# Fitting a nanobody to the loops of a LuxR-related regulator

How does a binder grip a surface made largely of loops? The site on our target, a LuxR C-terminal-related transcriptional regulator from an unclassified Streptomyces, posed that problem. Its loops, rich in proline and glycine, ran beside short stretches of helix, mixing nonpolar patches with exposed backbone and charges of both signs.

Here is the target: MTSQTTALMTDRARVIIEHLARGDLRKETARILGIAESSLYREIATTCRKLDIPVRTAAAVNTALSKQLITLPPGEPVDLTKAQIDVLRLIAAGRGTSEIAAMYGIAPDTVRYHVGRIRKALGARHRAHAVALGWQRGILGPSEKPPSSSAPAAPPAG

And here is the starting nanobody: QVQLVESGGGLVQAGGSLRLSCAASGSTVSFNYMGWYRQAPGKERELVAAILAVGDSTYYADSVKGRFTISRDNAKNTVYLQMNSLKPEDTAVYYCAAFDSSTARSYWGQGTQVTVSS

The two are predicted to dock like this:
């Protein structure tokens, strides 16, 4: 890659993002690299600011894959509903639970329910991992449409 | 309406080569994921190789690594599978597949038979 790619993301930030994309937790990634969790978060925050994206690990993973700053091999497709794909796209854009809830006019617990379903379907350990798995399966990618305005269904009682 | 059309299958002796092609028609949208699956009689369909639009990242089943190569031509919405050093156990119907995230739909070709004789 060119020197412009290096200017967008340091080697340390790239390694951190690669670990998160593979499903490693923030605490475990920090331990593997021999740094404090606060240093890991600072690296992510600096990178997100340089890329002009929300300071969230999911957004960092999404943008790193989109700009080919990291790569992952394809996995087998997993069927998600259109509503689940839309929620995953919002997570990849760096939208938090409260923000997604406000956008759809639904309770935050309803958003958490749908995120849980998405994570289970993908086998994701956390939201940033779900984004990475989405790229590997072609659910996310350069040929995406804007998220739907339709709210996801309420979870079943009980 | 998207259609996937496979070609290039046939009968070949063990050790031989075939090149499969799969062309997508009816849409100008590039797929984020395209892949080749195969199904032998009495067996479940299995993923053989896949390729992502981003970075041309690839995956290969262990049974075909080093022998098969997947590639794509994004301008033509076409995916290829170069199959070298073919073995009788590679005998199957090979299917092209693509996932369109905009419609949340998978598309499948009709399949092309590959038969490898000993």
């Amino acid at each position: 890659m060119t020197s412009q790619t290096t200017a967008l993301m340091t080697d340390r930030a790239r390694v951190i993002i690669e670990h998160l994309a593979r499903g490693d937790l923030r605490k475990e990634t920090a331990r593997i690299l021999g740094i404090a969790e606060s240093s890991l978060y600072r690296e992510i925050a600096t990178t997100c600011r340089k890329l002009d994206i929300p300071v969230r690990t999911a957004a960092a993973v999404n943008t790193a894959l989109s700009k080919q700053l990291i790569t992952l091999p394809p996995g087998e497709p997993v069927d998600l509903t259109k509503a689940q794909i839309d929620v995953l796209r919002l997570i990849a854009a760096g939208r938090g639970t409260s923000e997604i809830a406000a956008m759809y006019g639904i309770a935050p617990d309803t958003v958490r329910y749908h995120v849980g379903r998405i994570r289970k379907a993908l086998g994701a350990r956390h939201r940033a991992h779900a984004v990475a798995l989405g790229w590997q399966r072609g659910i996310l990618g350069p040929s995406e449409k804007p998220p739907s305005s339709s709210a996801p269904a309420a979870p079943p009682a009980g | 309406q998207v259609q996937l059309v496979e070609s290039g299958g046939g009968l070949v002796q063990a050790g031989g080569s075939l090149r499969l092609s799969c062309a997508a028609s009816g849409s100008t949208v590039s797929f984020n994921y395209m892949g080749w699956y195969r199904q032998a009689p009495g067996k479940e369909r299995e993923l053989v190789a896949a390729i992502l639009a981003v970075g041309d990242s690839t995956y290969y089943a262990d049974s075909v690594k080093g022998r098969f190569t997947i590639s794509r031509d994004n301008a033509k919405n076409t995916v290829y599978l170069q199959m070298n050093s073919l073995k009788p156990e590679d005998t199957a119907v090979y299917y092209c597949a693509a996932f369109d995230s905009s419609t949340a739909r998978s598309y499948w070709g009709q399949g092309t038979q590959v038969t490898v004789s000993s």

All structures and binding effects here are model predictions and should not be taken as experimental findings. Numbering runs sequentially along each chain, with no antibody scheme. A script chose the substitutions, always in the nanobody, and each variant was built on and compared with the best design so far, which I will call the template.

## CDR3 and the tip of CDR2

We began with F99R, in CDR3, where the phenylalanine had rested against target I85, G138 and I139. The substitution was classified as affinity-enhancing in the prediction, and it entered the template.

The arginine kept the contacts with G138 and I139, formed a salt bridge with target D79, and hydrogen-bonded to the backbone of target V78 and R137. Nearby, binder Y37 met target P77, and the backbone of binder S102 bonded to target R89. Arginine probably suited this spot because its long stem could pack while its charged tip reached polar partners that a phenyl ring could not satisfy.

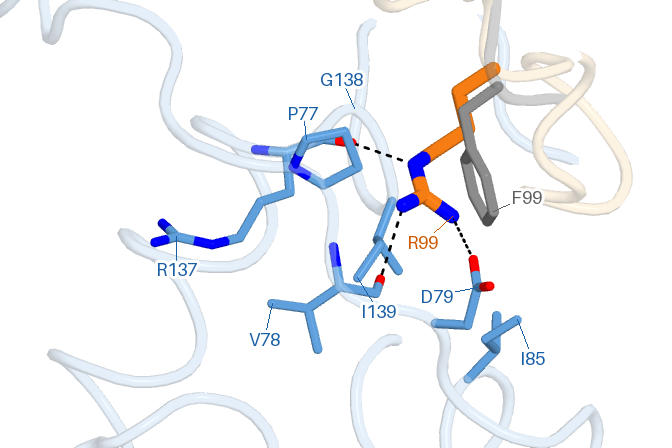
F99R near target V78, D79, R137, G138 and I139, with the old side chain in gray, the new one in orange and target residues in blue. These views use one predicted model apiece and draw its polar contacts as dashes; the text counts only contacts that most of the models share.

V54F changed a CDR2 valine that sat against target Q68 and W135. Its predicted effect on binding was strongly unfavorable. The phenylalanine still touched W135 and reached target P142, but lost Q68. I suspect the ring was too large to sit where the compact valine had.

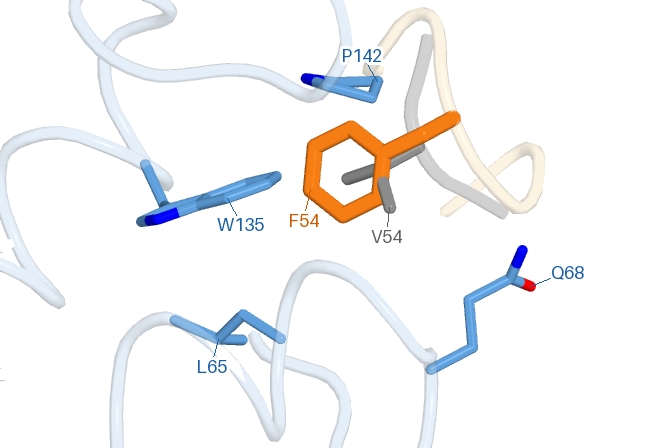
V54F beside target L65, Q68, W135 and P142.

R99E replaced the arginine that paired with target D79 and bonded to the neighboring backbone. This variant behaved as a severely compromised binder in the model, which found no reliable placement for it. Glutamate would bring a negative charge toward D79 and could not donate hydrogen bonds to backbone carbonyls, a likely explanation.

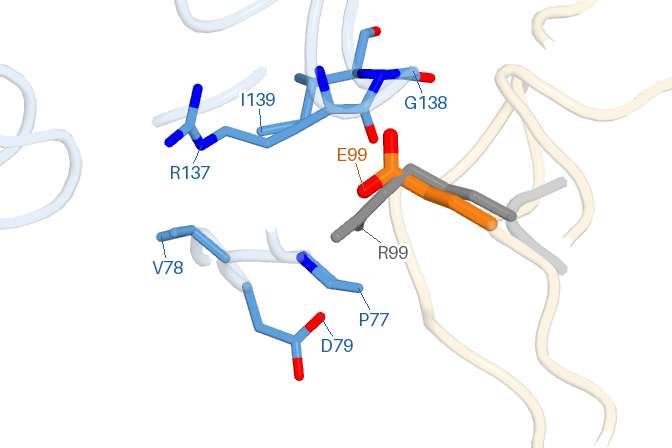
R99E laid onto the earlier design's pose, near target V78, D79 and R137.

S101Y/S102D changed adjacent CDR3 serines, both bonded through their backbones to target R89. Compared with the template, it was a far weaker predicted binder, and its position on the target was uncertain. Aspartate might look like a natural partner for R89, but the existing bonds depended on the loop's shape. Either substitution could have disturbed that.

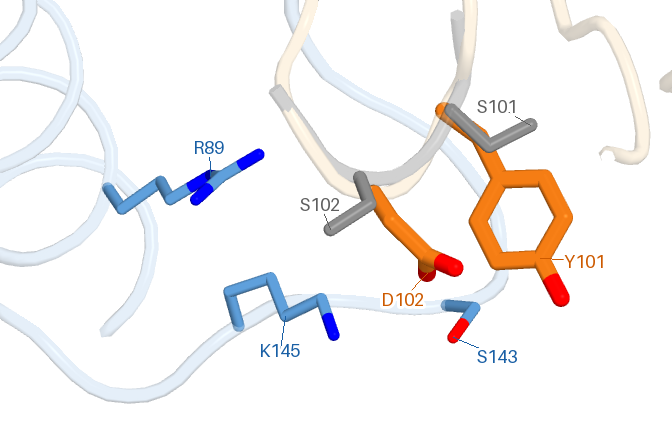
S101Y/S102D with target R89, S143 and K145.

## The proline-rich loop and the backbone around target G138

L52V/Y59F altered CDR2 residues that both lay against target P74, with the leucine also touching target Q136. The prediction classed the pair as sharply affinity-reducing, and no convincing complex emerged. A shorter side chain at 52 may have loosened the packing, or the hydroxyl at 59 may have mattered; this variant could not separate the two.

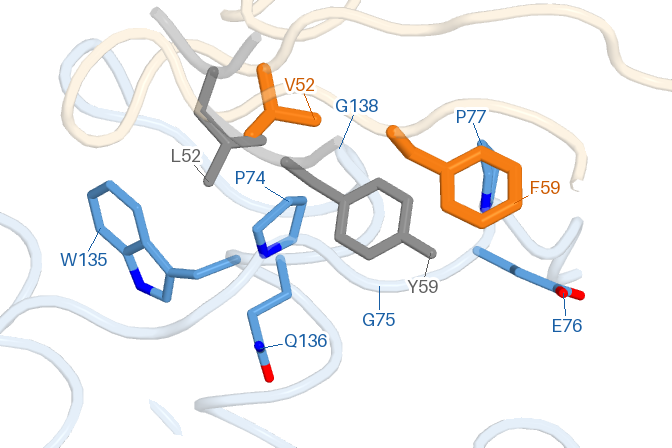
L52V/Y59F around target P74, E76, P77 and Q136.

N32D took us to CDR1, where the asparagine lay against target G138 and hydrogen-bonded to its backbone. For predicted binding, the change was highly unfavorable, leaving the binding mode unresolved. Aspartate has nearly the same shape but lacks the amide NH2, so it probably faced a backbone carbonyl with nothing to donate.

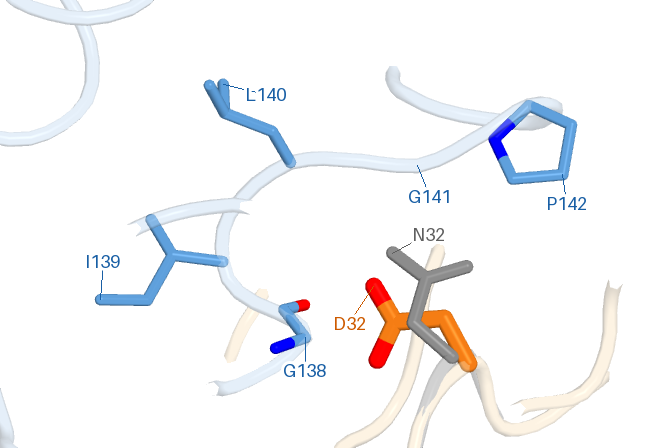
N32D laid onto the earlier design's pose, beside target G138, I139, L140 and G141.

N32Y exchanged that same asparagine, with its bond to target G138, for an aromatic residue. The variant was modelled as a badly compromised binder and could not be docked with confidence. Tyrosine can donate a hydrogen bond, but from much farther out. Together, these variants suggested that the position needed a donor of short reach.

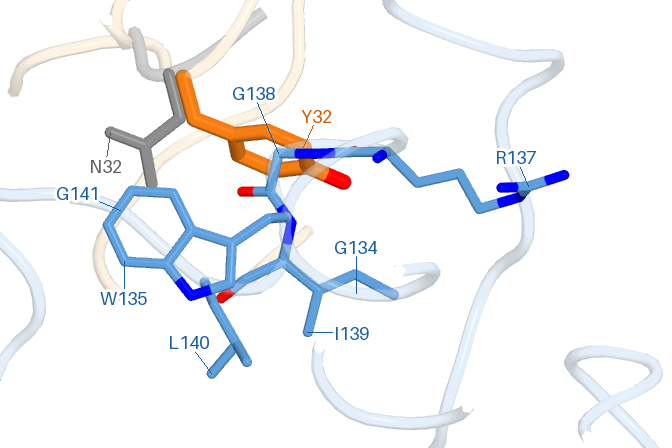
N32Y laid onto the earlier design's pose, near target W135, R137, G138 and I139.

G55I added a branched side chain to a CDR2 glycine that only grazed target Q68. It was expected to bind far more weakly than the template, and it had no dependable pose. So faint a contact explained little, although glycine may have allowed a turn that isoleucine could not easily adopt.

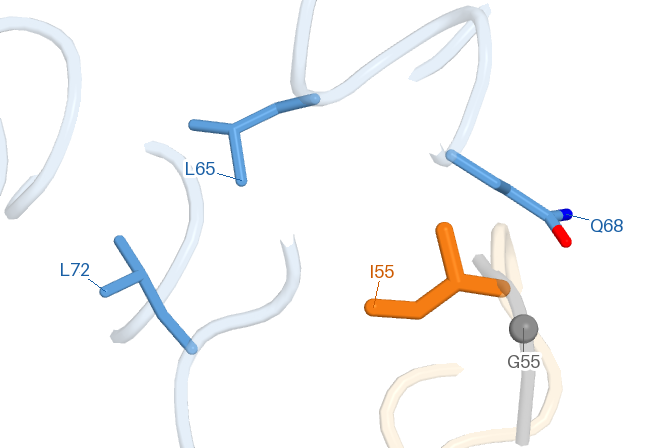
G55I near target L65, Q68 and L72.

## The edges of CDR2 and CDR3

S57T/S102P changed a CDR2 serine bonded to the backbone of target L72 and a CDR3 serine whose own backbone bonded to target R89. The pair was predicted to enhance affinity, and both substitutions joined F99R in the template.

Both hydrogen bonds survived, and the threonine added packing against target T71 and L72. Its methyl group plausibly supplied that contact, while proline may have steadied CDR3. Because they arrived together, I cannot credit either alone.

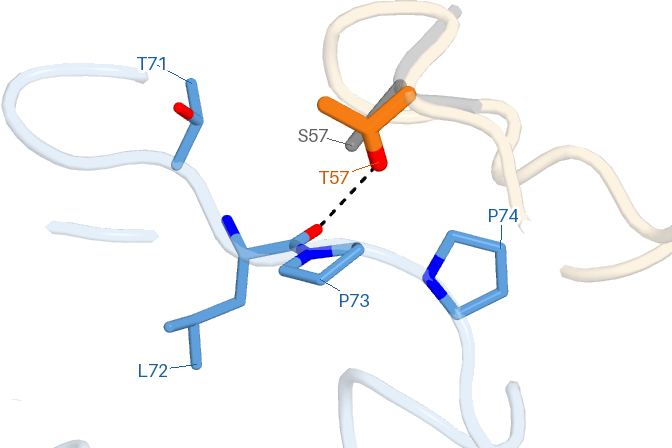
S57T beside target T71, L72, P73 and P74.

A104K lengthened a CDR3 alanine that touched target I139. The computed effect on binding was strongly unfavorable. Yet the lysine packed against target I85 and I139 and made a salt bridge with target E144. Meanwhile, binder P102 lost its backbone bond to target R89. Accommodating the lysine may have shifted the loop, at a cost the new ion pair did not repay.

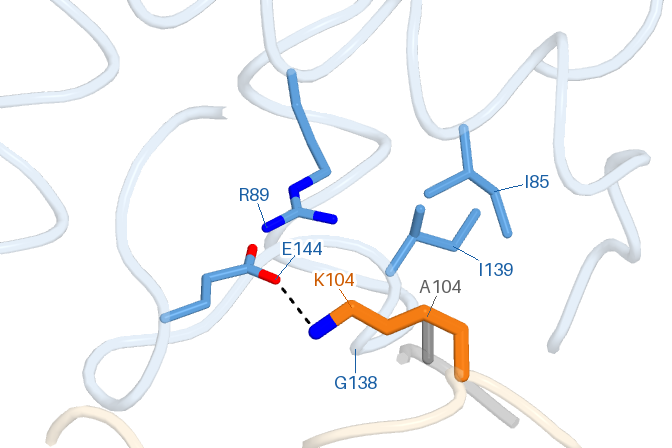
A104K among target I85, R89, I139 and E144.

S101G removed the side chain from a serine that bonded to target R89 through its backbone. This variant behaved as an improved binder in the model and became the template. Glycine kept the bond, and neighboring binder P102 now packed against target S143 and K145. The likely benefit was room or backbone freedom that let the loop settle closer.

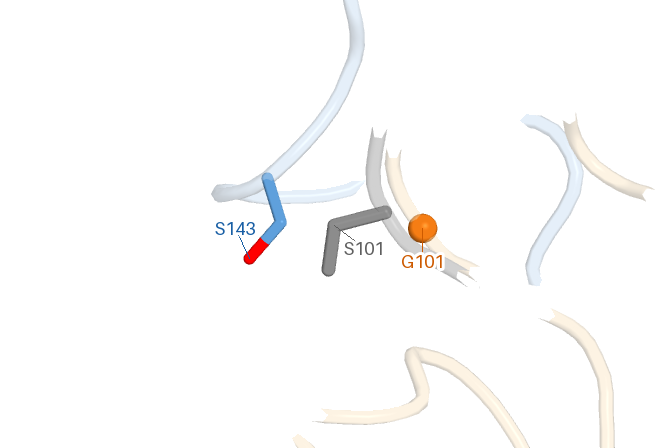
S101G next to target S143.

## The packing around target P74 and W135

Y33V/A104Y changed a CDR1 tyrosine that lay against target P74, P77 and R137 and bonded to the backbone of target G75, along with the alanine touching target I85 and I139. Relative to the template, it was a much weaker predicted binder, with no trustworthy orientation. Valine could hardly replace the tyrosine's broad contact, and a ring at 104 may have crowded CDR3. Either could have been responsible.

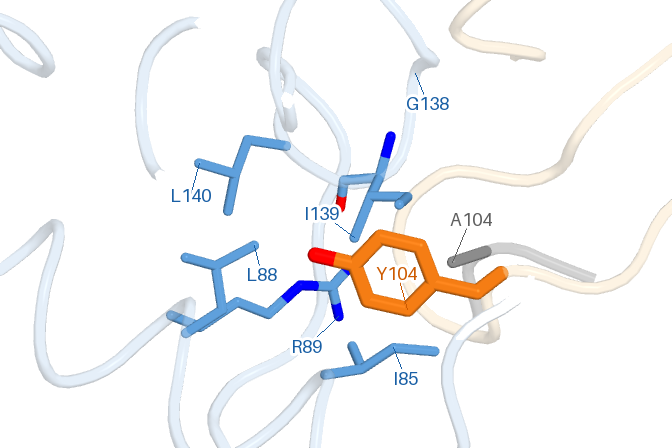
A104Y laid onto the earlier design's pose, near target I85, R89 and I139.

V54Y revisited the valine against target Q68 and W135. It was classified as greatly reducing predicted affinity, and the model could not settle on a complex. As with phenylalanine, the ring was probably too bulky, even with a tryptophan nearby as a potential partner.

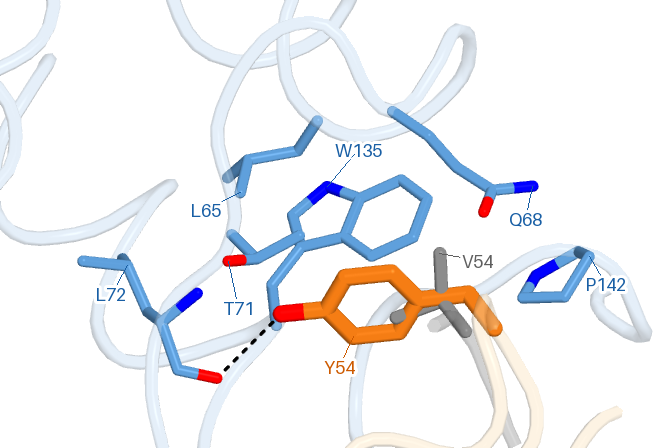
V54Y among target L65, Q68, L72 and W135.

Y59I replaced the tyrosine resting on target P74. The predicted effect was very unfavorable, and the nanobody's placement became doubtful. Aromatic faces pack well on proline, so a branched hydrocarbon may have been a poor substitute. The earlier Y59F had kept the ring, but its pairing with L52V left the hydroxyl's role open.

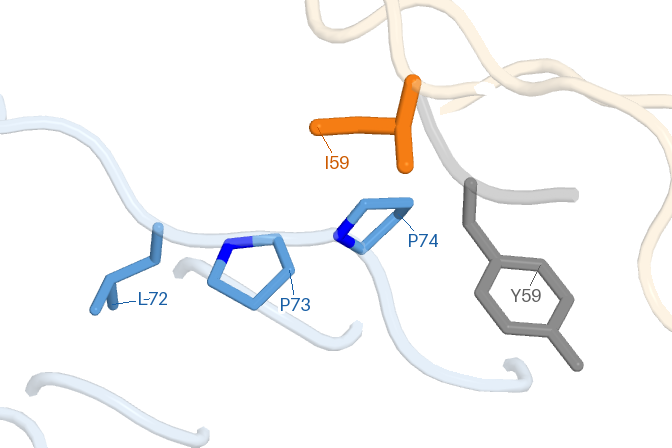
Y59I beside target L72, P73 and P74.

## The contacts near target L72 and R89

T58Y/G101F changed a CDR2 threonine that skimmed target P73 and P74, and the glycine bonded to target R89. In the model, this variant behaved as a heavily compromised binder.

The tyrosine remained at the margin. The phenylalanine met target G141 but lost the bond to R89, and binder P102 came away from target S143 and K145. Binder N32 and V54 picked up contacts, apparently without compensating. The pattern pointed toward crowding at 101, although T58Y could also have contributed.

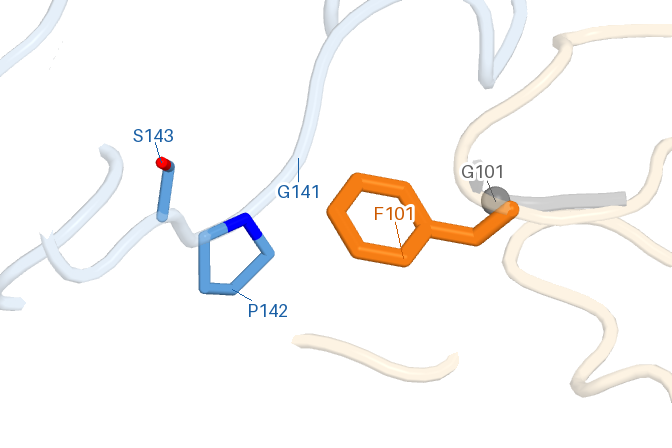
G101F near target G141, P142 and S143.

T57G/P102T replaced the threonine that packed on target T71 and L72 and bonded to the L72 backbone, together with the proline contacting target R89, S143 and K145. It was predicted to bind much more weakly than the template. Glycine barely brushed the target, while the threonine at 102 kept R89 and K145 but lost S143. Both loops had given something up, so the cause was ambiguous.

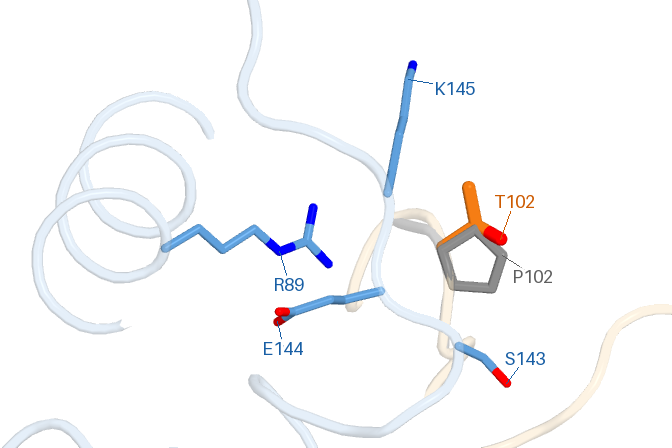
P102T with target R89, S143, E144 and K145.

T57G alone removed the same threonine from target T71 and L72, leaving binder P102 in place. Its computed classification was strongly affinity-reducing. The packing and hydrogen bond disappeared, and new contacts from binder V54 to target P142 and binder G55 to target Q68 did not make up for them. Losing this side chain was therefore enough for a large predicted loss, whatever P102T had done.

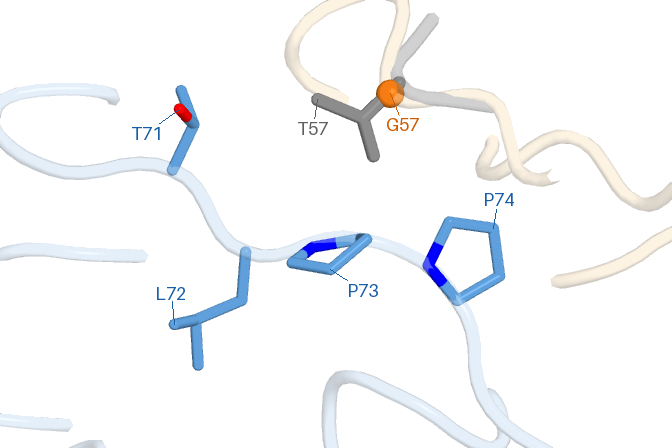
T57G beside target T71, L72, P73 and P74.

## The whole interface

The best design overall carried S57T/F99R/S101G/S102P. It was predicted to bind far better than the starting nanobody, with a confidently modelled interface.

Its sequence was: QVQLVESGGGLVQAGGSLRLSCAASGSTVSFNYMGWYRQAPGKERELVAAILAVGDTTYYADSVKGRFTISRDNAKNTVYLQMNSLKPEDTAVYYCAARDGPTARSYWGQGTQVTVSS

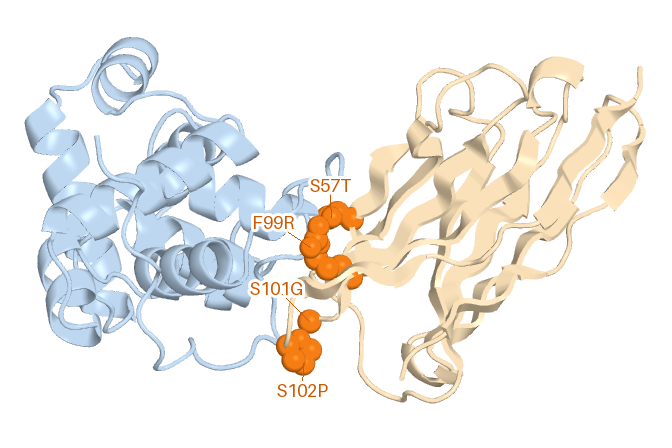
The final complex, with the target in pale blue, the binder in pale orange and side chains that differ from the start as orange spheres.

So what did this target want? The predictions favored side chains that satisfied its exposed backbone: arginine at binder 99, reaching target V78 and R137 while pairing with D79; asparagine at 32, bonding to target G138; and threonine at 57, bonding to and packing on target L72. Around target P74, they favored keeping tyrosine at 59, and probably Y33 and L52, which were changed only in pairs.

Elsewhere, they favored compact residues: valine at binder 54 against target Q68 and W135, glycine at 55, and alanine at 104 against target I85 and I139. Glycine at 101, followed by proline, suited the backbone contact with target R89. They argued against acidic residues at 32 or 99, stripping the side chain from 57, and adding bulk at 32, 54, 55, 104 or probably 101, even when that bulk offered a new contact.